# Designing a minibinder against a Cytophagales lipoprotein

The target was a lipoprotein from Cytophagales, or possibly one domain of it.

Target sequence: MTFNKICLYFFCLTVLFSACKVEYSFTGTTLDYNVTNTFSVANFFNDSGGGPANMGQLFTEDLKDYFQRNTQLELIQNNGDLQFSGAITGYTISPQATVSSTNANQPDRAGQMRVTIRVEVEFVNTKNEEENTKKTFSYFQDYDPSSTTLLEVESELVETIFEGIIQDIFTSTVANW

Starting binder sequence: DERRKRRMERLEKEFRKMMKALLKYVKYRMKREKDEEKRKKMKEFYEEMLRLAEKGTPESMIEFKKVWKEFKKIFLP

Predicted complex (target, then binder):
């Protein structure tokens, strides 16, 4: 009886200690939902001079969707606690080095074409102005012009490039544990 | 007391979401990395972070955060 009660108290103390440690660790993230609950994304216009007509709208919606899926922040129209703004500032298509054949019996192929997108992003944390930043993010995707055309693959490449850029934005702003 | 319990559950849910997002991010950085030696190091981080996330204990989640901080220090200065 007495021994079982002592073991129970010791076990309860251990559980309480573990619970406090976990709570402390969760509150030490950049996203402190006691003060930061909302975000807003201004329209990103395509100022690059190239790319699909809807590329700015696509980026804006993809950025909103990513943050909604990966945080508990509420999207609002304007003046969120976290604010994203900027523009697509570059869209370039360039040849790349010759791609070596993976089949020894085939000659080397012509180089691939690289689609590169640059996005300038201004981030404002209204609750911690030391986190405010303005950065350019870029990523690329290659395609084989001998097997397809840019017109056929462009929207898929743009979506994949945006996924990468948006992940870079996420880790540089709200996932800096 | 009920309010505090709901807050802790919400915080834990957010931590698990973040772990999933960071695992996807490390895979993305591995695909982007051209240096074979750096890519192998990133893969080691990915595998350790995945193991800790799958273990799913409070201790493993805290260790996940430490491993992520080290990844950032090495690869995302």
């Amino acid at each position: 009886m007495t021994f079982n009660k002592i073991c129970l108290y010791f076990f309860c103390l251990t559980v309480l200690f573990s619970a406090c440690k976990v709570e402390y660790s969760f509150t030490g993230t950049t996203l402190d939902y006691n003060v930061t609950n909302t975000f807003s994304v201004a329209n990103f216009f395509n100022d690059s001079g190239g790319g699909p007509a809807n590329m700015g709208q696509l980026f804006t919606e993809d950025l909103k969707d990513y943050f909604q899926r990966n945080t508990q922040l509420e999207l609002i129209q304007n003046n969120g606690d976290l604010q994203f703004s900027g523009a697509i500032t570059g869209y370039t298509i360039s040849p790349q080095a010759t791609v070596s054949s993976t089949n020894a019996n085939q000659p080397d192929r012509a180089g691939q074409m690289r689609v590169t997108i640059r996005v300038e992003v201004e981030f404002v944390n209204t609750k911690n102005e030391e986190e405010n930043t303005k950065k350019t993010f870029s990523y690329f995707q290659d395609y084989d012009p001998s097997s397809t055309t840019l017109l056929e693959v462009e929207s898929e490449l743009v979506e994949t490039i945006f996924e990468g850029i948006i992940q870079d934005i996420f880790t540089s702003t709200v996932a800096n544990w | 007391d009920e309010r505090r319990k709901r807050r802790m559950e919400r915080l834990e849910k957010e931590f698990r979401k973040m772990m999933k997002a960071l695992l996807k991010y490390v895979k993305y950085r591995m695909k982007r990395e051209k240096d074979e030696e750096k890519r192998k190091k990133m893969k080691e981080f990915y595998e350790e972070m995945l193991r800790l996330a799958e273990k799913g204990t409070p201790e493993s989640m805290i260790e996940f955060k430490k491993v992520w901080k080290e990844f950032k220090k090495i690869f995302l200065p």

All structures and outcomes here were computed by a prediction model rather than measured, and real binding may differ.

## Candidate 1: Glu14 to Asp, Tyr28 to Phe

With Glu14 changed to Asp and Tyr28 to Phe, both in the binder's first helix, predicted affinity climbed. The shorter Asp14 kept a hydrogen bond to the target's Tyr33 but no longer rested on Gln72. Without a hydroxyl, Phe28 gave up hydrogen bonds to the target's Gly164 backbone and Asp168, yet stayed against Tyr139, Gly164 and Gln167 and reached Thr160 and Glu163.

Broader ring packing may have made up for the lost bonds, though either edit could have driven the gain. Both were carried forward.

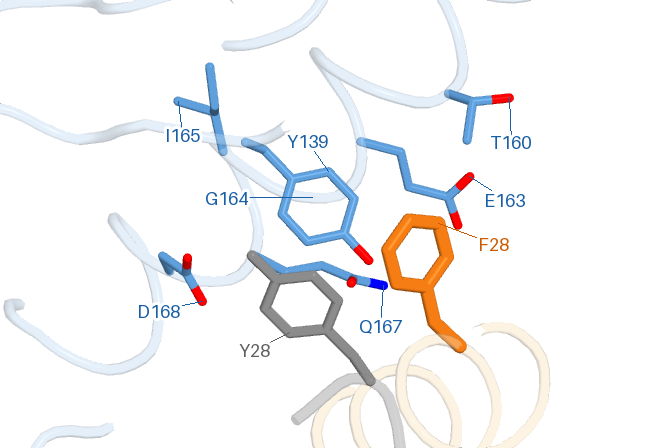
Tyr28 to Phe near the target's Tyr139, Thr160, Glu163 and Asp168, with the old side chain gray, the new one orange and target residues blue. Only one of the repeated predictions is pictured each time, with dashes for its possible hydrogen bonds; a bond that most other predictions lack is treated as absent in the text.

## Candidate 2: Arg32 to Glu, Glu59 to Gln

Should Arg32 to Glu and Glu59 to Gln be adopted, the model suggested, the target would be held far more weakly. Arg32 had lain against the target's Tyr139 and Thr160, whereas Glu32 only hydrogen-bonded to Gln141. Position 59, in the binder's third helix, made no lasting contact either way. That pointed toward the loss of arginine's reach and positive charge as the likelier cause. Neither edit was kept.

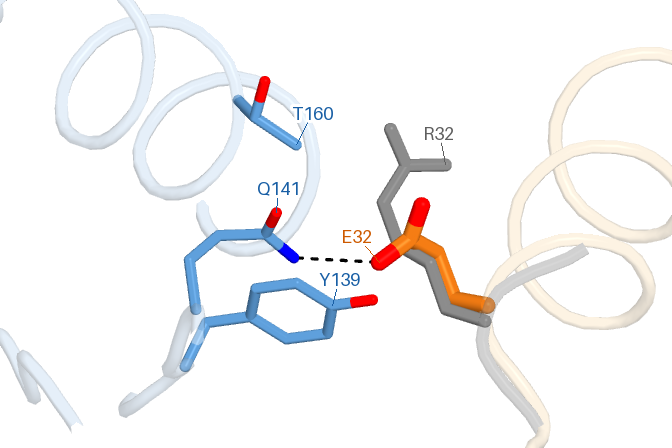
Arg32 to Glu beside the target's Tyr139, Gln141 and Thr160.

## Candidate 3: Lys13 to Tyr, Leu22 to Val

For predicted binding, Lys13 to Tyr with Leu22 to Val was severely detrimental. Lys13 had rested on the target's Gln72, and Leu22 on its Trp177. The model could not place the edited binder reliably, so there were no new contacts to interpret. Valine is shorter than leucine and less at home in a helix, which may have mattered, but the tyrosine could also have been responsible. The pair was dropped.

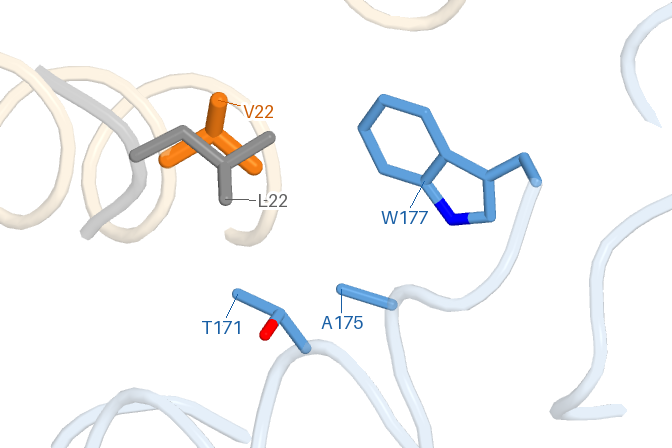
Leu22 to Val with the target's Thr171, Ala175 and Trp177.

## Candidate 4: Arg7 to Glu, Leu22 to Ile

As a result of Arg7 to Glu and Leu22 to Ile, much predicted affinity was lost. Position 7 only grazed the target's Asn34 before and after, while Ile22 kept the target's Trp177 and added Ala175, so the contacts did not explain the drop. Like valine, isoleucine branches close to the backbone, and that shape may have suited this helical site poorly. Both edits were discarded.

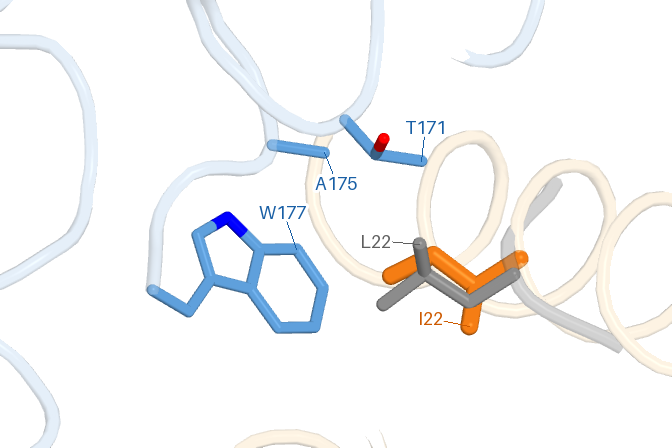
Leu22 to Ile near the target's Ala175 and Trp177.

## Candidate 5: Lys13 to Asp, Tyr25 to Glu

It seemed that Lys13 to Asp and Tyr25 to Glu left modelled affinity far lower. Asp13 hydrogen-bonded to the target's Gln72, where lysine had simply packed. Tyr25 had covered the target's Gln167, Asp168 and Thr171 and donated a hydrogen bond to Asp168. Glu25 kept only the Gln167 contact and put a negative charge beside that aspartate. Repulsion and lost packing were plausible causes, and the edits were set aside.

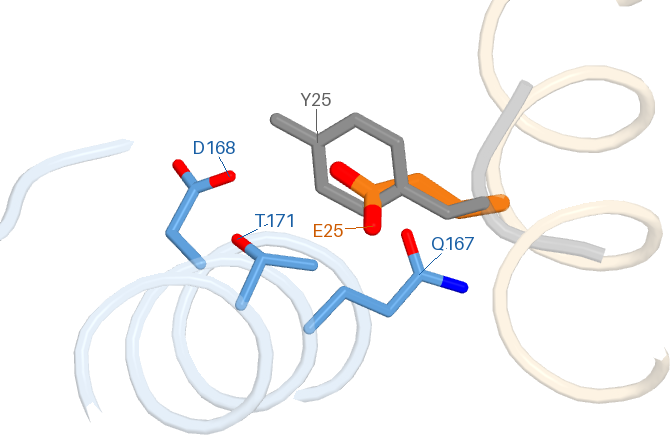
Tyr25 to Glu facing the target's Gln167, Asp168 and Thr171.

## Candidate 6: Lys17 to Met, Phe28 to Tyr

Versus the best design so far, the candidate with Lys17 to Met and Phe28 to Tyr was predicted to bind about equally well. Met17 still lay along the target's Asn70 and Thr71 but lacked lysine's hydrogen bond to the Thr71 backbone. Tyr28 regained its bonds to the target's Gly164 and Asp168 while leaving Thr160 and Glu163. Either ring appeared workable here, unless the edits offset each other. Lys17 and Phe28 stayed.

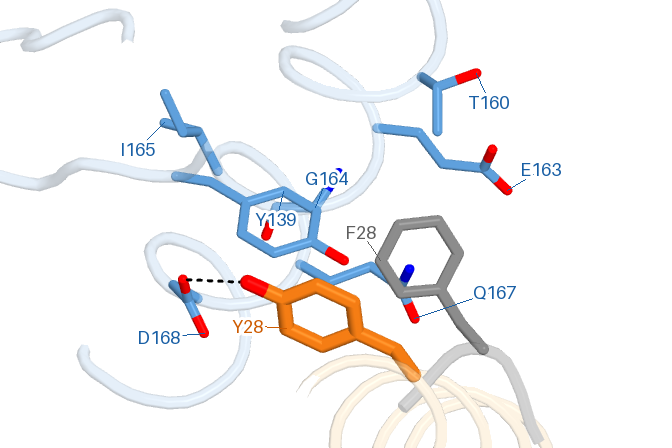
Phe28 to Tyr among the target's Tyr139, Gly164, Gln167 and Asp168.

## Candidate 7: Arg7 to Met, Asp14 to Gly

Where Arg7 became Met and Asp14 became Gly, predicted affinity was roughly preserved. Met7 settled against the target's Asn34, which arginine had only skimmed. Gly14, having no side chain, lost the hydrogen bond and packing with the target's Tyr33. Either that bond mattered little or the methionine compensated. With no clear gain, neither edit was adopted.

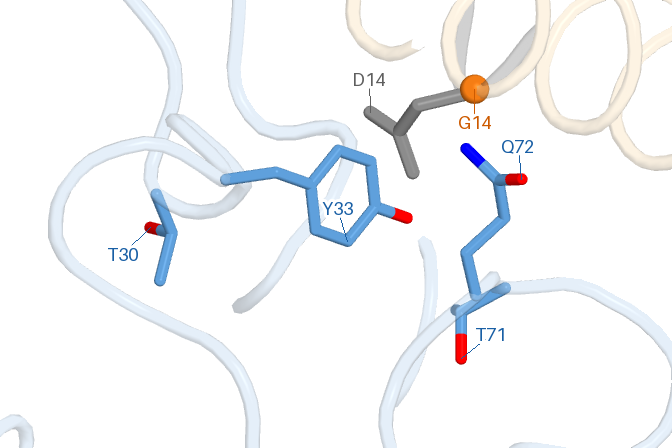
Asp14 to Gly near the target's Tyr33 and Gln72.

## Candidate 8: Met18 to Ile, Ile62 to Leu

Should Met18 to Ile and Ile62 to Leu be adopted, the target was expected to be held more tightly. Ile18 stayed on the target's Trp177 and traded Val174 for Ala175. In the third helix, Leu62 met the target's Phe26, whereas isoleucine had touched Val22 and Ser25. The binder's Met19 also joined the packing on Trp177, and its Lys17 moved its hydrogen bond from the backbone of the target's Thr71 to that of Arg69.

A closer hydrophobic fit around the target's aromatic rings was a reasonable explanation, though the credit could not be divided. Both edits joined Asp14 and Phe28 in the best design so far.

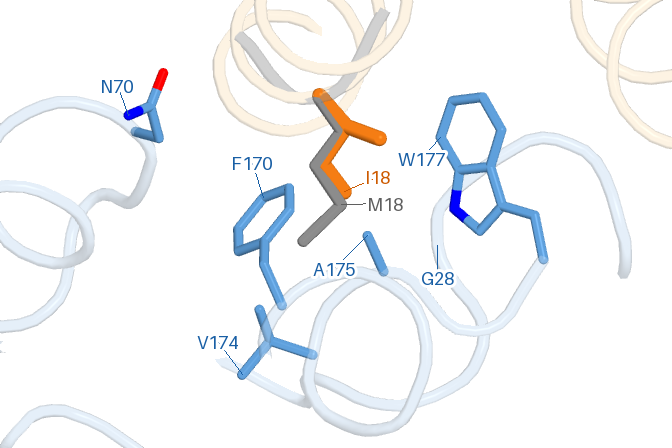
Met18 to Ile beside the target's Val174, Ala175 and Trp177.

## Candidate 9: Leu11 to Ile, Tyr25 to Arg

In the prediction, Leu11 to Ile with Tyr25 to Arg was strongly detrimental to binding. Position 11 shifted from the target's Thr27 to Phe26. Arg25 looked well matched: it kept the packing on the target's Gln167 and Thr171, formed a salt bridge with Asp168 and hydrogen-bonded to Thr171. The contacts offered no clear reason for the loss, and the pair was rejected.

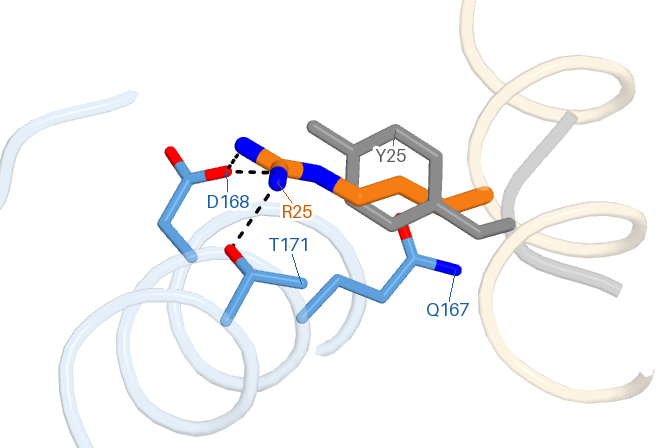
Tyr25 to Arg with the target's Gln167, Asp168 and Thr171.

## Candidate 10: Arg7 to Glu, Tyr25 to Arg

Following Arg7 to Glu and Tyr25 to Arg, computed affinity was lost. Glu7 remained at the fringe, brushing the target's Asn34, and Arg25 again replaced tyrosine's hydrogen bond to the target's Asp168 with a salt bridge. A flexible, charged side chain costs something to immobilize and strip of water, so it may have been a poor exchange for a rigid ring. Neither edit was retained.

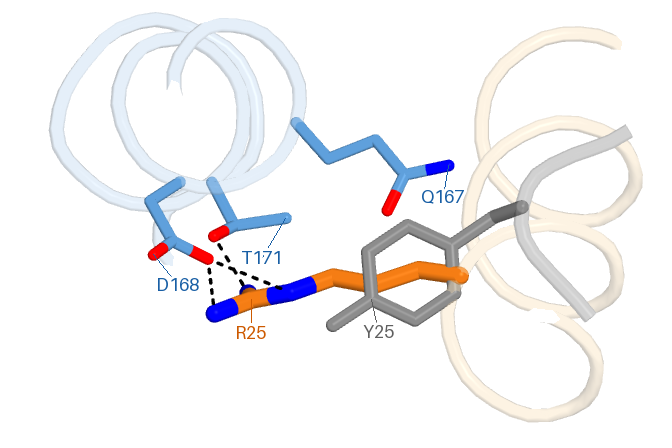
Tyr25 to Arg next to the target's Asp168 and Thr171.

## Candidate 11: Tyr25 to Arg, Arg29 to Lys

Tyr25 to Arg and Arg29 to Lys appeared to leave predicted affinity lower. Arg25 paired with the target's Asp168 and bonded to Gln167, but lost tyrosine's contact with Thr171. Lys29 gave up arginine's salt bridge to Asp168 and hardly reached the target's Tyr139, to which the binder's Arg32 also stopped bonding. Arg25 had now fared poorly with three different partners, suggesting a preference for tyrosine. Both edits were dropped.

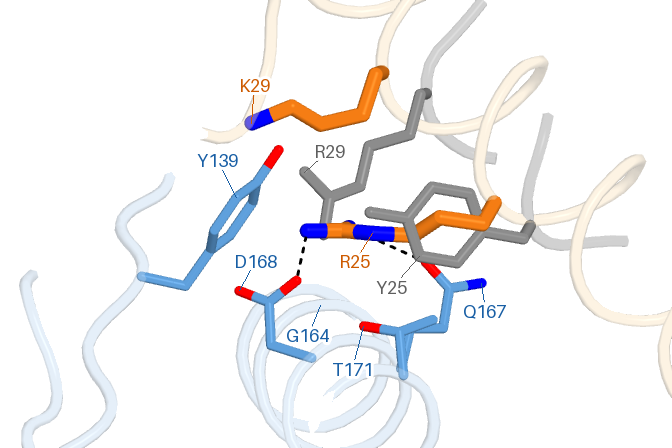
Tyr25 to Arg and Arg29 to Lys near the target's Tyr139, Gln167 and Asp168.

## Candidate 12: Phe15 to Leu, Phe64 to Leu

Compared with the best design so far, Phe15 to Leu plus Phe64 to Leu gave far worse modelled binding. Leu15 still touched the target's Phe26 and Trp177, but Leu64, in the third helix, no longer reached Trp177. The smaller side chains probably left the tryptophan less snugly enclosed and may have loosened the binder's own core. Both phenylalanines stayed.

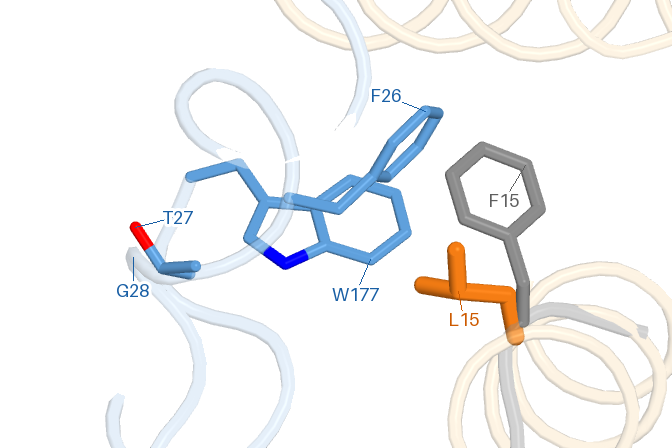
Phe15 to Leu with the target's Phe26 and Trp177.

## Candidate 13: Leu11 to Gly, Arg32 to Lys

When Leu11 became Gly and Arg32 became Lys, predicted affinity fell steeply. Gly11 lost leucine's contact with the target's Thr27, and glycine also tends to destabilize helices. Arg32 had packed on the target's Tyr139 and hydrogen-bonded to Tyr139, Gln141 and the Phe140 backbone, while Lys32 only skimmed this strand. Positive charge alone may not have replaced arginine's flat, bond-donating tip, although the glycine clouded that reading. Neither edit was kept.

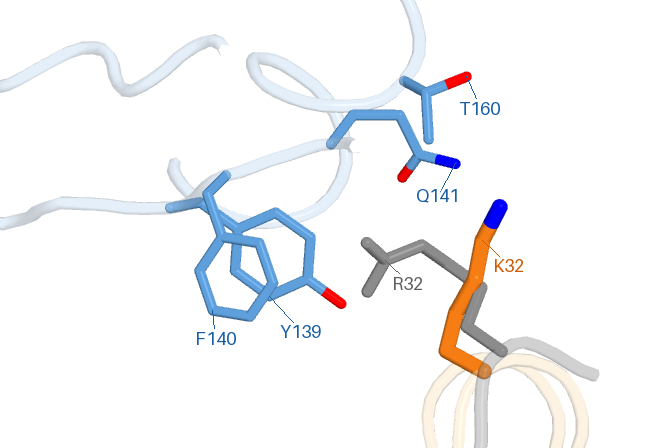
Arg32 to Lys along the target's Tyr139, Phe140 and Gln141.

## Candidate 14: Arg29 to Lys, Lys69 to Arg

Were Arg29 to Lys and Lys69 to Arg adopted, the target would be held more weakly, according to the model. Lys29 again lost the salt bridge to the target's Asp168 and the packing on Tyr139. The binder's position 69 lay against the target's Trp177 with either side chain. The visible losses were at position 29, but its role was not isolated. The best design so far stood.

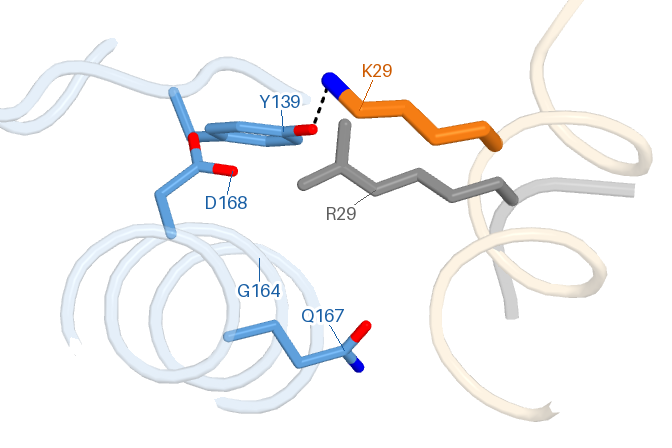
Arg29 to Lys near the target's Tyr139 and Asp168.

## Candidate 15: Lys17 to Leu, Arg29 to Lys

For expected binding, Lys17 to Leu with Arg29 to Lys was about neutral. Leu17 kept the packing on the target's Asn70 and Thr71 but lost Gln72 and the bond to the Arg69 backbone. Lys29 once more fell short of the target's Tyr139 and Asp168. The Arg29 salt bridge thus seemed dispensable in this setting, perhaps because a hydrophobic residue at position 17 made up the difference. The edits were not carried forward.

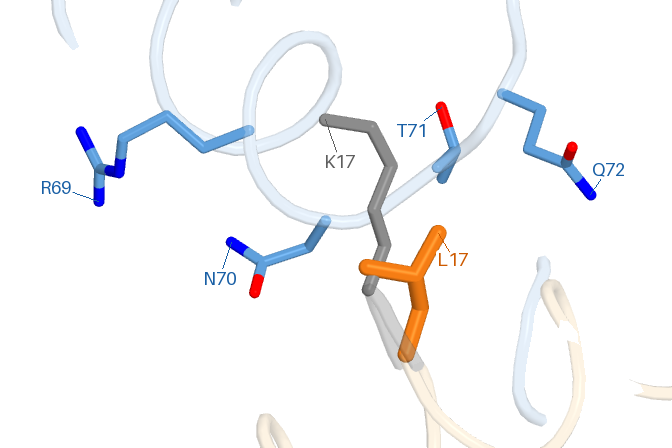
Lys17 to Leu beside the target's Arg69, Asn70, Thr71 and Gln72.

## Candidate 16: Arg7 to Gly, Phe28 to Tyr

As a result of Arg7 to Gly and Phe28 to Tyr, a great deal of predicted affinity was lost. Gly7 gave up only glancing contacts with the target's Asp32 and Asn34. Tyr28 touched just the target's Tyr139, leaving the helix from Thr160 to Gln167 without forming its earlier hydrogen bonds. Since tyrosine had been tolerated in candidate 6, the glycine may have weakened the binder's helix, or the ring may have fitted differently alongside Ile18 and Leu62. Both edits were discarded.

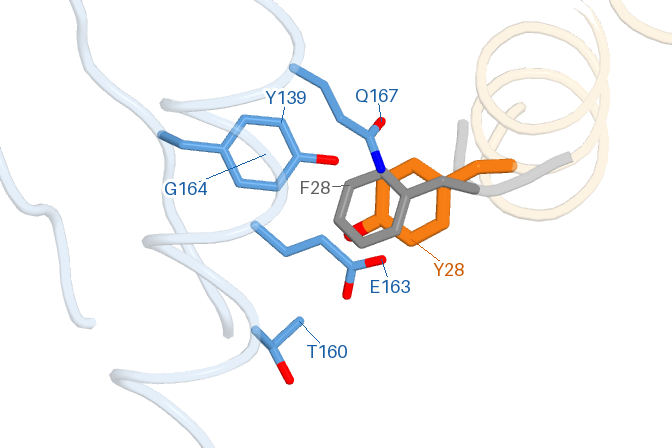
Phe28 to Tyr with the target's Tyr139, Thr160, Glu163, Gly164 and Gln167.

## What this target wants from a binder

The overall best was candidate 8, carrying Glu14 to Asp, Met18 to Ile, Tyr28 to Phe and Ile62 to Leu. It had a confidently modelled interface and was predicted to bind far better than the starting design.

Final binder sequence: DERRKRRMERLEKDFRKIMKALLKYVKFRMKREKDEEKRKKMKEFYEEMLRLAEKGTPESMLEFKKVWKEFKKIFLP

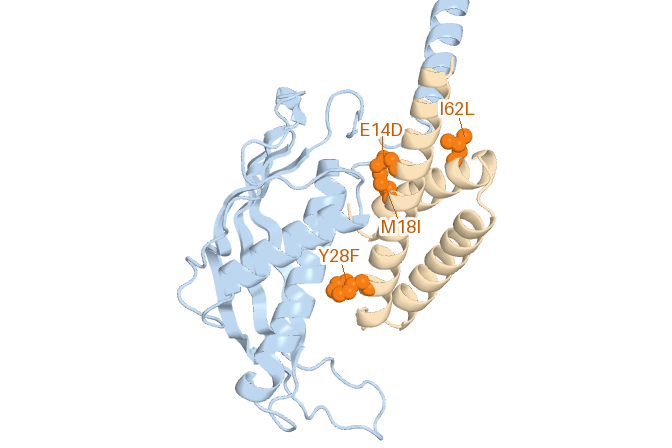
The final complex, with the target pale blue, the binder pale orange and side chains that differ from the start as orange spheres.

Because edits came in pairs, preferences at single positions remained inferences. The predictions favored bulky hydrophobic side chains around the target's aromatic residues. The binder's Phe15, Ile18, Met19, Leu22, Phe64 and Trp68 gathered around the target's Trp177, helped by lysines 65, 69 and 72, while Phe15, Met61 and Leu62 covered the target's Phe26.

Along the target's helix from Thr160 to Thr171, the predictions favored rings: tyrosine at binder position 25 and phenylalanine at 28, where tyrosine was tolerated in only one setting. They also favored arginine at 32, against the target's Tyr139 to Gln141, and less firmly at 29, facing Asp168. Binder positions 14 and 17 appeared more forgiving.

The predictions argued against charged replacements for the binder's Tyr25, smaller residues at 15 and 64 together, valine or isoleucine at 22, and replacing Leu11 or Arg32. Glycine or glutamate at position 7 also appeared only in poorer candidates. An added salt bridge or hydrogen bond was not enough by itself to signal better predicted binding.